The target was a cupin domain-containing protein from a Poribacteria bacterium, possibly a single domain of it.

Target sequence: MAENLMEEAESAASGRASLTLARGHELTVVLVALKANNVLEEHPAPAAATVITLSGSIIFTTSADKITMEQGEGVAFTGDVLHSVYASEDSAFLVVIGGKQPG

Starting nanobody (VHH), numbered sequentially along the chain: EVQLVESGGGLVQAGGSLRLFCAASGFTVSDNWVAWLRQAPGKRREWVALIYDSGKLYYADSVKDRFTISRDNAKNTVSLQMNSLKPEDTAIYFCARMDDLGPNLWGQGTQVTVSS

A model of the two together, with the target as the first chain:
């Protein structure tokens, strides 16, 4: 699964590919492959989320933090947080997005 | 074909107002997440505003209370009302469609210039 996704990412102009593993009202799980030296551009989180590195090495950046995450490492953040992800090497990671807008 | 086209940019004096429009074709704005971003010369592109398919709104702190994002489902457009404009608001403004991983479709941009 992740290896096939990495092959797709290699062919893409953006250097990335993704696969939605689950999408429901309370949970979204996306598997992402990102080729070395490519970036998921800065954007706000739609809800509280967690990013977990499955392979490779990524740098997770917000206004407050810049965190290098190797395999098995993860970060959690709240909704609306602007964040970006840079791949130091060919990487695969999970994005887990939980809940709906507070209120 | 799927595209976004911005309009409404121009020259305006500080303290003035301007309304930008983003016309979508090939998809429905009410079923998607649509954003405004901007880029000033020599600076990184920065976040301005987002309207989610649910109607939830998000604004960057620098424009909160001065800018309003809205959509017109009948015209399939998203607009950005910009009030109390400052010279630091000078930039090319881009409309973008987003998903969980960020922007996936960009317009060409429209120039906004705020003179002091």
């Amino acid at each position: 699964m992740a290896e096939n996704l990495m092959e797709e990412a290699e062919s893409a102009a953006s250097g990335r590919a993704s696969l939605t593993l689950a999408r429901g009202h309370e949970l979204t799980v996306v598997l992402v492959a990102l080729k070395a030296n490519n970036v998921l551009e800065e954007h706000p989180a739609p809800a509280a989320a967690t990013v977990i590195t499955l392979s490779g090495s990524i740098i997770f950046t917000t206004s407050a933090d810049k965190i290098t995450m190797e395999q098995g490492e993860g970060v959690a953040f709240t909704g609306d947080v602007l964040h970006s992800v840079y791949a130091s090497e060919d990487s695969a990671f999970l994005v887990v997005i939980g809940g709906k807008q507070p209120g | 074909e799927v595209q976004l086209v911005e309009s409404g940019g121009g020259l305006v004096q500080a303290g003035g107002s301007l309304r930008l429009f983003c016309a979508a074709s090939g998809f429905t704005v009410s079923d998607n997440w649509v954003a405004w971003l901007r880029q000033a010369p020599g600076k990184r592109r920065e976040w301005v505003a987002l309207i989610y398919d649910s109607g939830k709104l998000y604004y960057a702190d620098s424009v909160k209370d001065r800018f309003t994002i809205s959509r017109d489902n009948a015209k399939n457009t998203v607009s950005l009302q910009m009030n109390s404009l400052k010279p630091e608001d000078t930039a090319i403004y881009f409309c973008a469609r987003m998903d969980d991983l960020g922007p996936n479709l960009w317009g060409q941009g429209t120039q906004v210039t705020v003179s002091s």

All structures and outcomes described here were computed with a structural model and remain unverified by measurement.

The first trial made the replacement M98→K in the binder's CDR3, and predicted affinity was lower than for the starting design, which served as the reference. Methionine had rested against the target's H43. Lysine kept that contact, reached the target's P44, and hydrogen-bonded to both H43 and the P44 backbone. However, the backbone hydrogen bond between the binder's D100 and H43 disappeared. The new bonds may not have repaid that loss and the cost of drawing a charged group out of water.

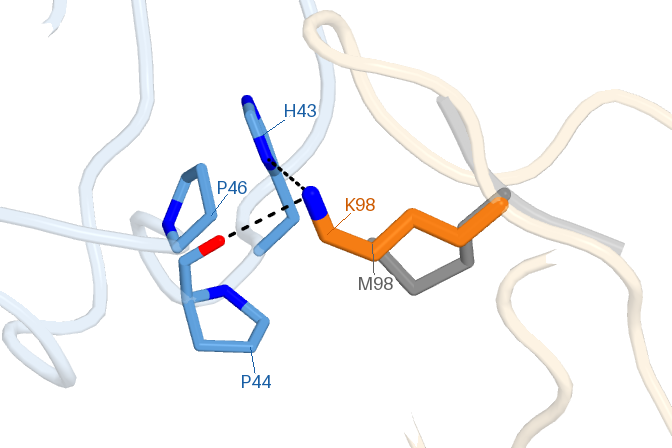
M98→K beside the target's H43, P44 and P46, with the old side chain in gray, the new one in orange and target residues in blue. Dashes in these pictures mark polar contacts in a single prediction; the text counts only contacts that most of the models share.

G102→E, also in CDR3, made the nanobody far less likely to bind, by the model. The glycine had only grazed the target's H43, yet with glutamate there the complex could not be modelled reliably. A residue with little contact can still matter, and glycine may have provided clearance or a backbone shape that other residues adopt poorly.

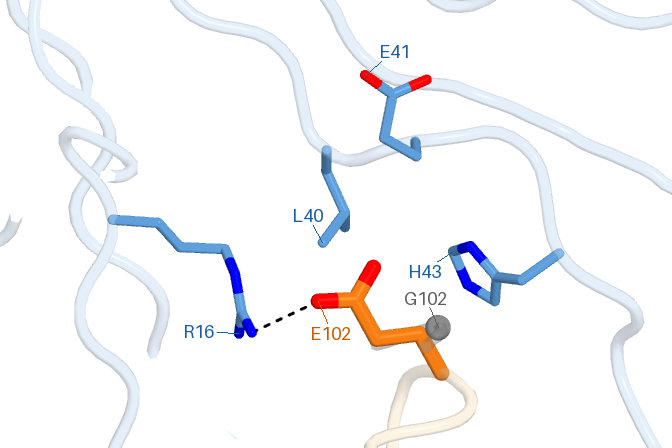
G102→E with the target's R16, L40, E41 and H43.

The next replacement, M98→Q, was expected to hurt. Where methionine had lain against the target's H43, glutamine merely brushed H43 and P44. Elsewhere, the binder's P103 gained contact with the target's E41, while the binder's K56 lost its hydrogen bond to the backbone of the target's P46. Together with the lysine result, this suggested that a nonpolar side chain at position 98 seated the binder better than a polar one.

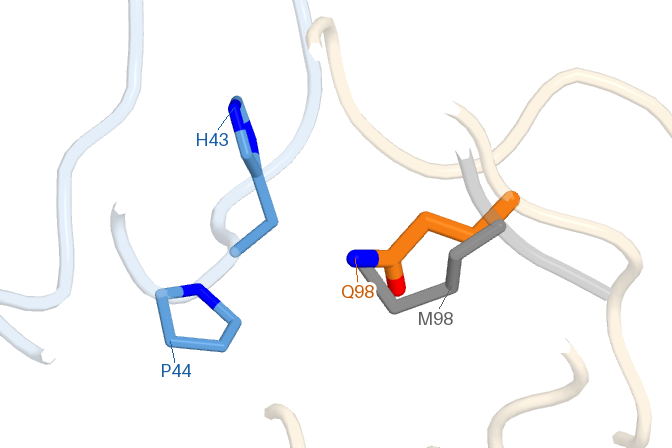
M98→Q with the target's H43 and P44.

With L101→E in CDR3, predicted affinity was much lower. Leucine had nestled against the target's V32 and L40, while its backbone hydrogen-bonded to the target's R16. The glutamate variant had no dependable binding arrangement. A carboxylate is costly to bury among hydrocarbon side chains, which probably made it a poor match for this patch.

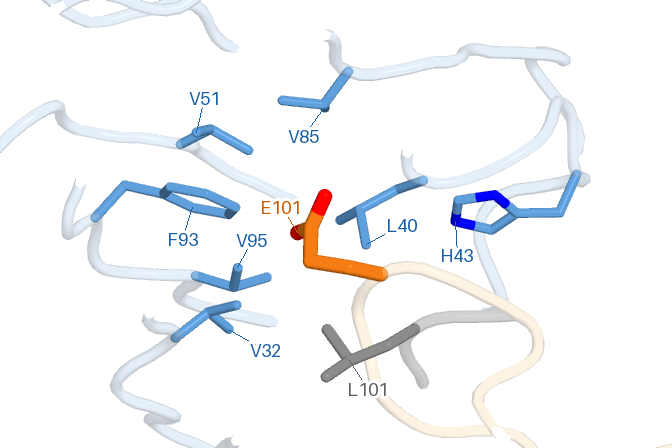
L101→E among the target's V32, L40, H43, V51, V85, F93 and V95.

P103→V, further along CDR3, was expected to help, and the variant became the reference. Proline had lightly touched the target's R16 and H43, and valine retained only the faint contact with R16, so the contacts did not explain the gain. Removing proline's ring, which restricts the backbone, may have let the loop settle more comfortably.

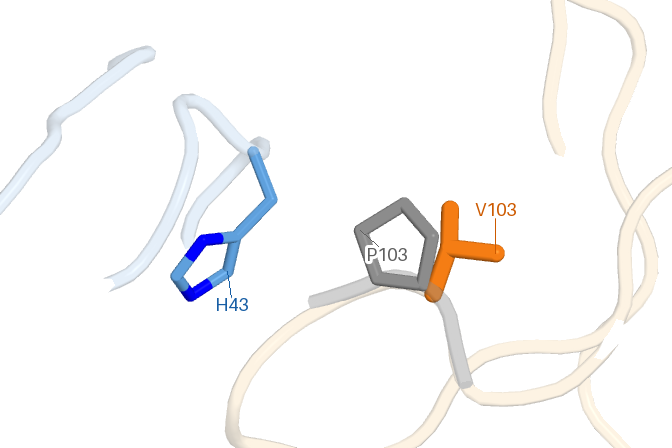
P103→V beside the target's H43.

A trial of G102→N left the binder much less likely to bind in the model. Glycine's marginal contact with the target's H43 gave way to a complex with no well-defined geometry. Asparagine is neutral and shorter than glutamate, so negative charge alone could not account for both results at this position.

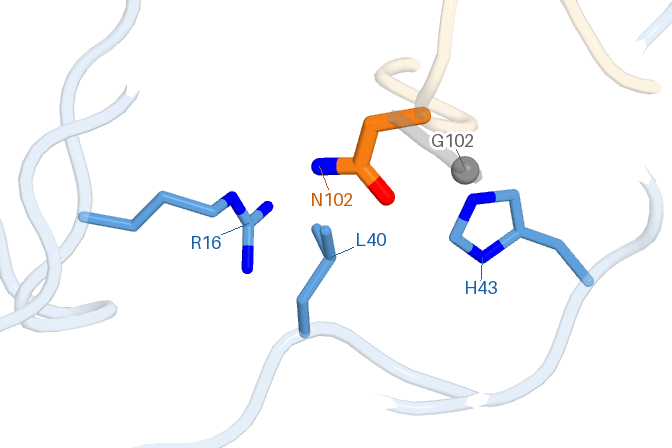
G102→N with the target's R16, L40 and H43.

In CDR2, S54→D was expected to hurt severely. Serine had made no consistent contact with the target, and the aspartate variant could not be placed with confidence, so no particular lost interaction explained the result. One possibility was that a second negative charge, directly beside the binder's D53, disturbed the loop.

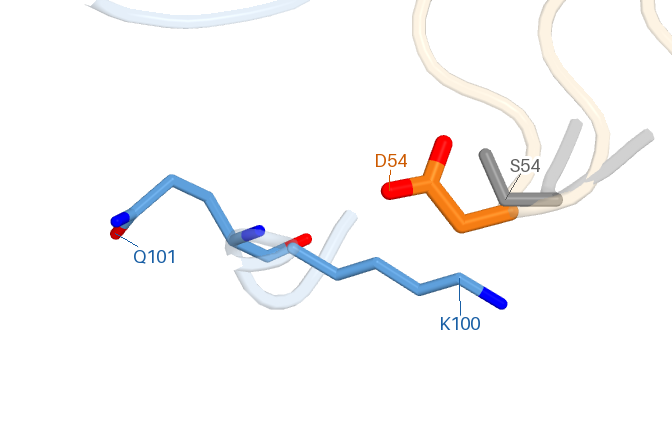
S54→D near the target's K100 and Q101.

Predicted affinity was far lower after Y58→Q, another CDR2 replacement. The tyrosine had lain against the target's P44 and D80, and with glutamine the model found no convincing fit. Aromatic rings pair well with proline, offering a broad, flat face to its ring. A flexible amide could keep some of tyrosine's polarity but could not supply that surface.

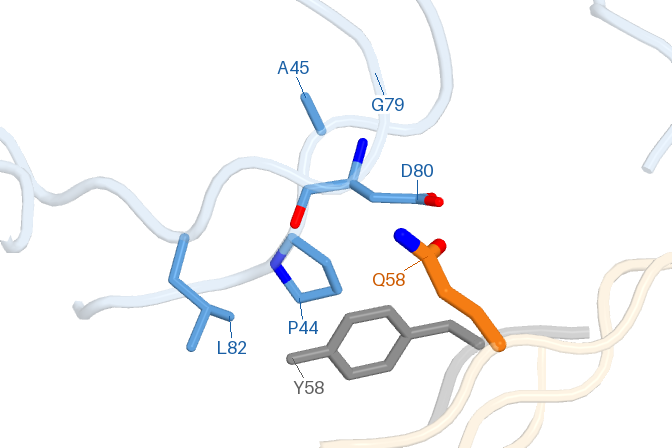
Y58→Q, with the variant overlaid on the reference's pose, beside the target's P44, A45, G79, D80 and L82.

S54→R left predicted affinity about the same, and serine was retained. Unlike serine, the long arginine reached the target's P102 and G103, at the very end of the target chain. Such termini are often mobile, which may be why the added contact brought no clear benefit. The position evidently had room for a large residue, making size an unlikely cause of the aspartate result.

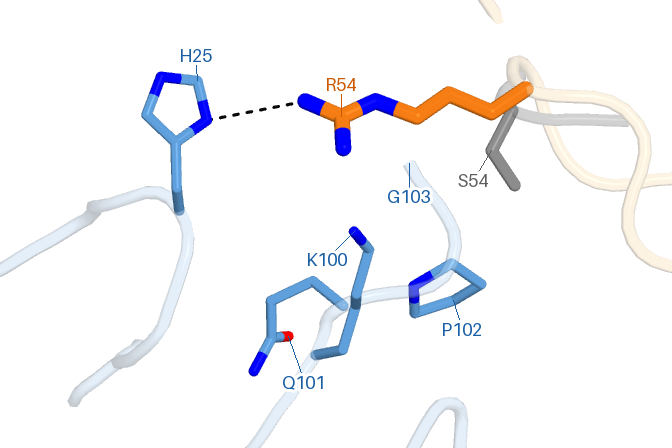
S54→R with the target's H25, K100, Q101, P102 and G103.

By the model, L101→H made binding far less likely. Leucine had fitted against the target's V32 and L40, whereas histidine gave no trustworthy complex. Its ring is flat and carries nitrogens that need hydrogen-bond partners, so both shape and polarity may have been at odds with this oily surface.

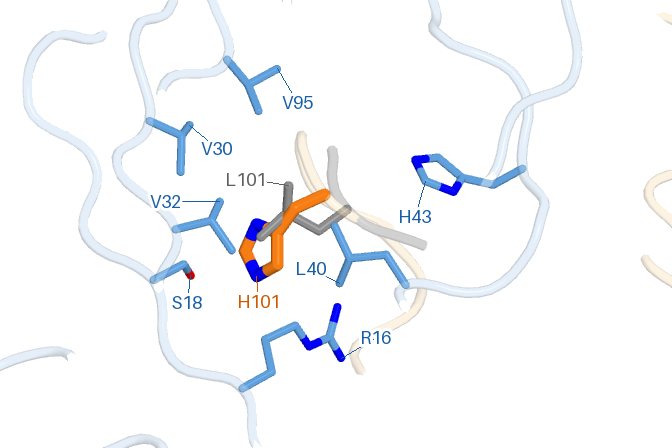
L101→H among the target's R16, S18, V30, V32, L40, H43 and V95.

The trial of Y58→L gave much lower predicted affinity. Tyrosine's contacts with the target's P44 and D80 had no reliable counterpart in the variant, whose position on the target was uncertain. Since nonpolar leucine fared as poorly as polar glutamine, hydrophobicity alone seemed insufficient, and the ring's shape or reach was the likelier requirement.

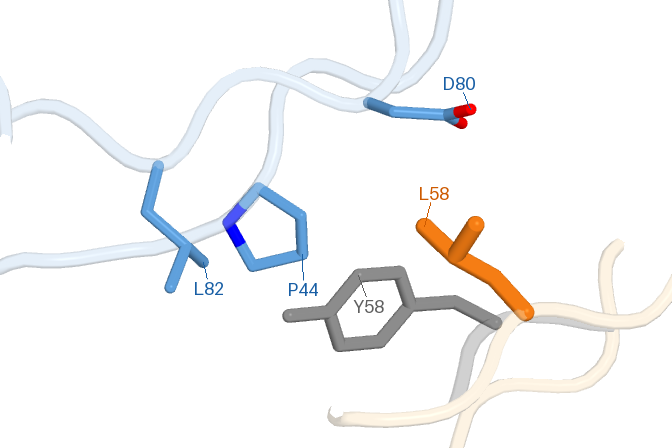
Y58→L with the target's P44, D80 and L82.

G102→R was expected to do great harm to binding. The reference glycine had scarcely met the target's H43, and with arginine no settled complex emerged. Negative, neutral and positive side chains had now given the same result, pointing toward a constraint of space or backbone geometry.

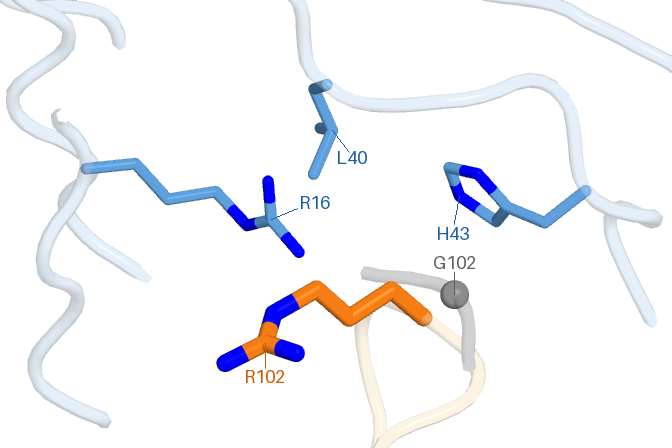
G102→R with the target's R16, L40 and H43.

With K56→R in CDR2, the nanobody was more likely to bind, by the model, and this replacement joined V103 in the reference. Lysine had formed a salt bridge with the target's D80 and a hydrogen bond to the backbone of the target's P46. Arginine made the same interactions, so no new partner accounted for the improvement. Its planar guanidinium group donates hydrogen bonds in several directions and may have served both partners at once more easily.

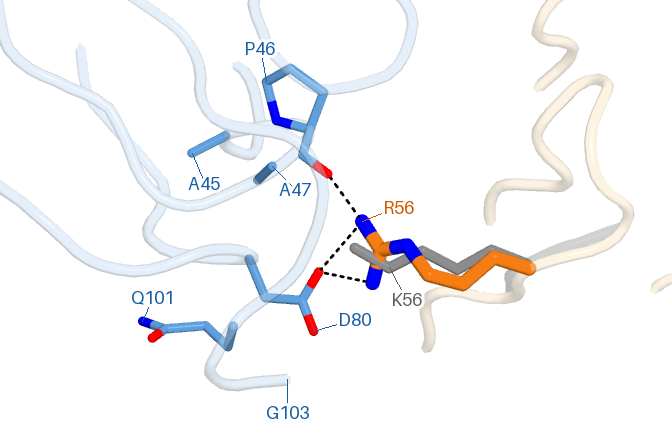
K56→R with the target's A45, P46, A47, D80, Q101 and G103.

Y52→F, in the same loop, was expected to hurt greatly. Tyrosine had leaned on the target's P46, but the phenylalanine variant could not be positioned reliably, although it differed only by a hydroxyl group. That hydroxyl had shown no hydrogen bond to the target, leaving the result unexplained by the contacts. It may have helped organize the binder's own loops.

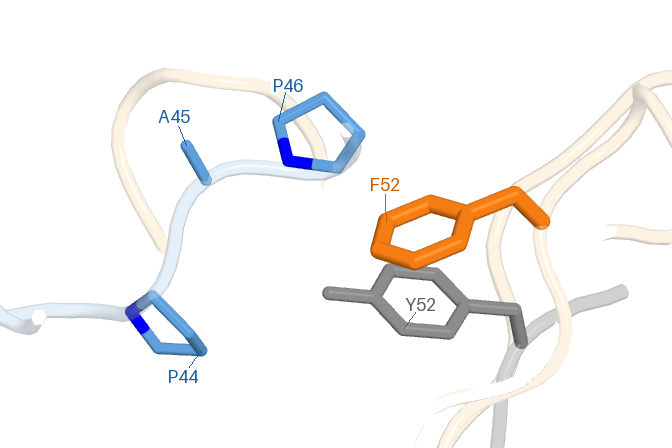
Y52→F with the target's P44, A45 and P46.

After G102→L, predicted affinity was far lower. In place of glycine's glancing contact with the target's H43, there was no credible bound arrangement. A nonpolar side chain thus did no better than the polar and charged ones, strengthening the inference that glycine was useful because it had no side chain.

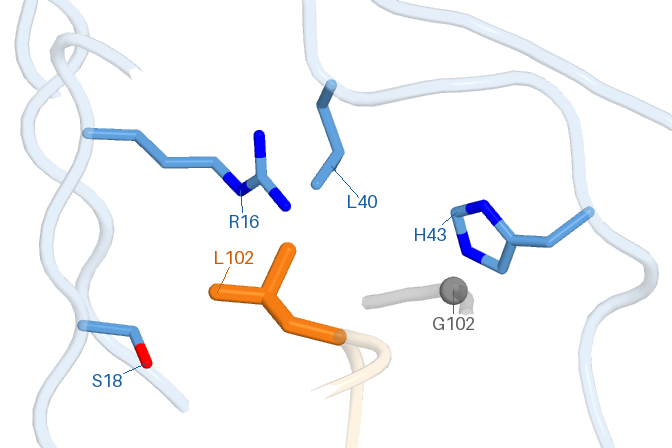
G102→L with the target's R16, S18, L40 and H43.

L101→F made the design much less likely to bind, according to the model. In the current reference, leucine contacted the target's V30, V32 and L40 and hydrogen-bonded through its backbone to the target's R16. Phenylalanine preserved the nonpolar character, yet yielded no dependable complex. Taken with glutamate and histidine, this suggested a site selective for shape as well as chemistry, suited to a compact, branched hydrocarbon.

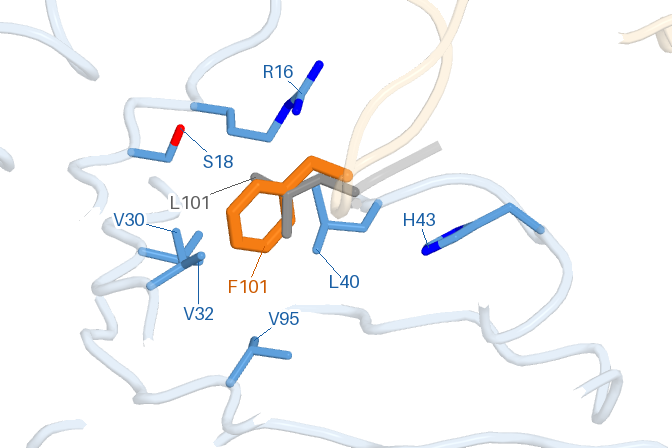
L101→F among the target's R16, S18, V30, V32, L40, H43 and V95.

Predicted affinity was higher with D53→S in CDR2, which was carried into the reference. Aspartate had made no lasting contact with the target, whereas serine hydrogen-bonded to the backbone of the target's terminal G103. The binder's W33 also gained a hydrogen bond to that backbone, and both W33 and the binder's Y52 came to rest against the target's P102. Exchanging a carboxylate for a small hydroxyl group apparently allowed the target's tail to settle against the nanobody, perhaps by relieving repulsion from the negatively charged chain end. If that end continues in the full protein, this interaction could differ.

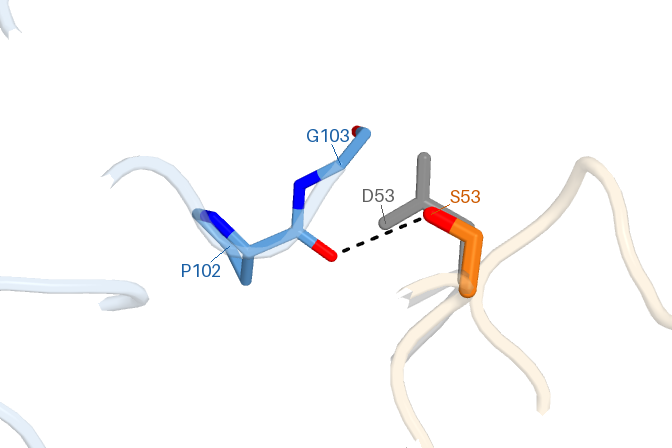
D53→S with the target's P102 and G103.

S54→I was expected to make little difference and was not adopted. In the new reference, serine touched the target's P102 and hydrogen-bonded to its backbone through both main chain and side chain. Isoleucine kept the contact and the main-chain bond but had no hydroxyl to offer, and the binder's R56 also lost its salt bridge with the target's D80. A larger nonpolar surface against the proline may have offset these losses.

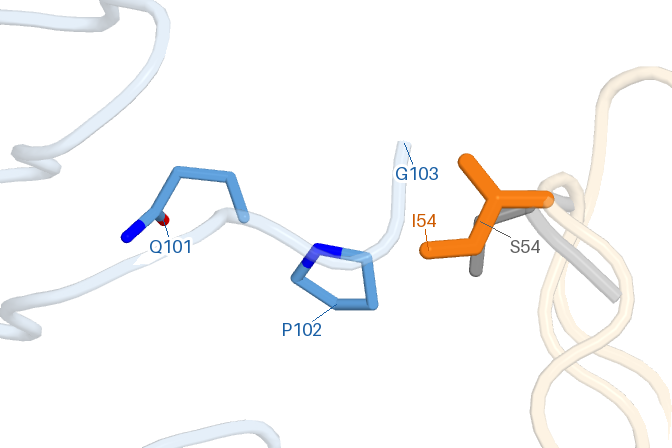
S54→I with the target's Q101, P102 and G103.

With Y58→F, the binder was about as likely to bind as the reference, by the model, and tyrosine stayed. Phenylalanine preserved the contacts with the target's P44 and D80 and added one with the target's L82. Set against glutamine and leucine, this indicated that the aromatic ring mattered at position 58 and the hydroxyl was dispensable, in contrast to the same exchange at position 52.

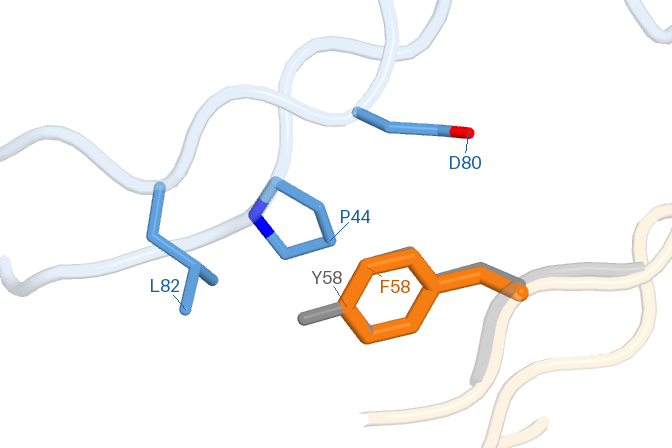
Y58→F with the target's P44, D80 and L82.

The best design overall carried D53→S + K56→R + P103→V. Its predicted affinity was much higher than that of the starting nanobody, and its interface was modelled with confidence.

Final sequence: EVQLVESGGGLVQAGGSLRLFCAASGFTVSDNWVAWLRQAPGKRREWVALIYSSGRLYYADSVKDRFTISRDNAKNTVSLQMNSLKPEDTAIYFCARMDDLGVNLWGQGTQVTVSS

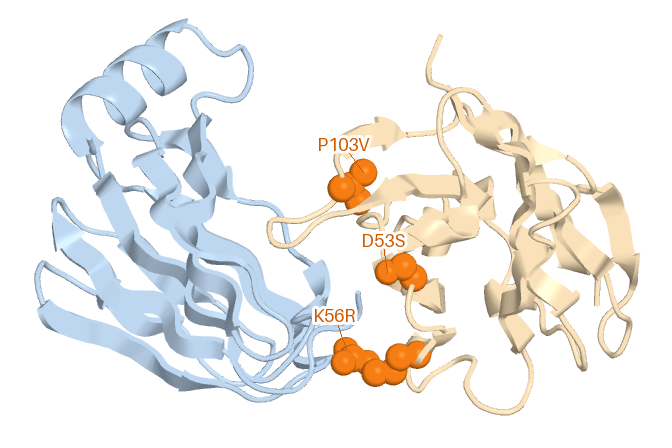
The whole final complex, with the target in pale blue, the binder in pale orange and the side chains that differ from the start as orange spheres.

The predictions favored a binder that covered the target's prolines with aromatic rings. The binder's W47 and Y58 lay against the target's P44, while W33 and Y52 met its P46 and P102. Position 58 accepted tyrosine or phenylalanine, but position 52 appeared to need tyrosine. Beside these rings, arginine was preferred to lysine at 56 for engaging the target's D80 and P46 backbone, and serine to aspartate at 53 for holding the target's tail. Position 54 tolerated serine, arginine or isoleucine.

In CDR3, the model favored leucine at 101 against the target's V32 and L40, glycine at 102, valine over proline at 103, and methionine at 98 near the target's H43 and P44. The binder's D100 formed a salt bridge with the target's R23, and its framework R44 formed one with the target's E42, although these residues, like W33 and W47, were never varied.

The replacements to avoid, on these predictions, were polar side chains at 98, charged or aromatic ones at 101, anything tried in place of glycine at 102, aspartate at 53 or 54, and loss of the ring at 58 or the hydroxyl at 52.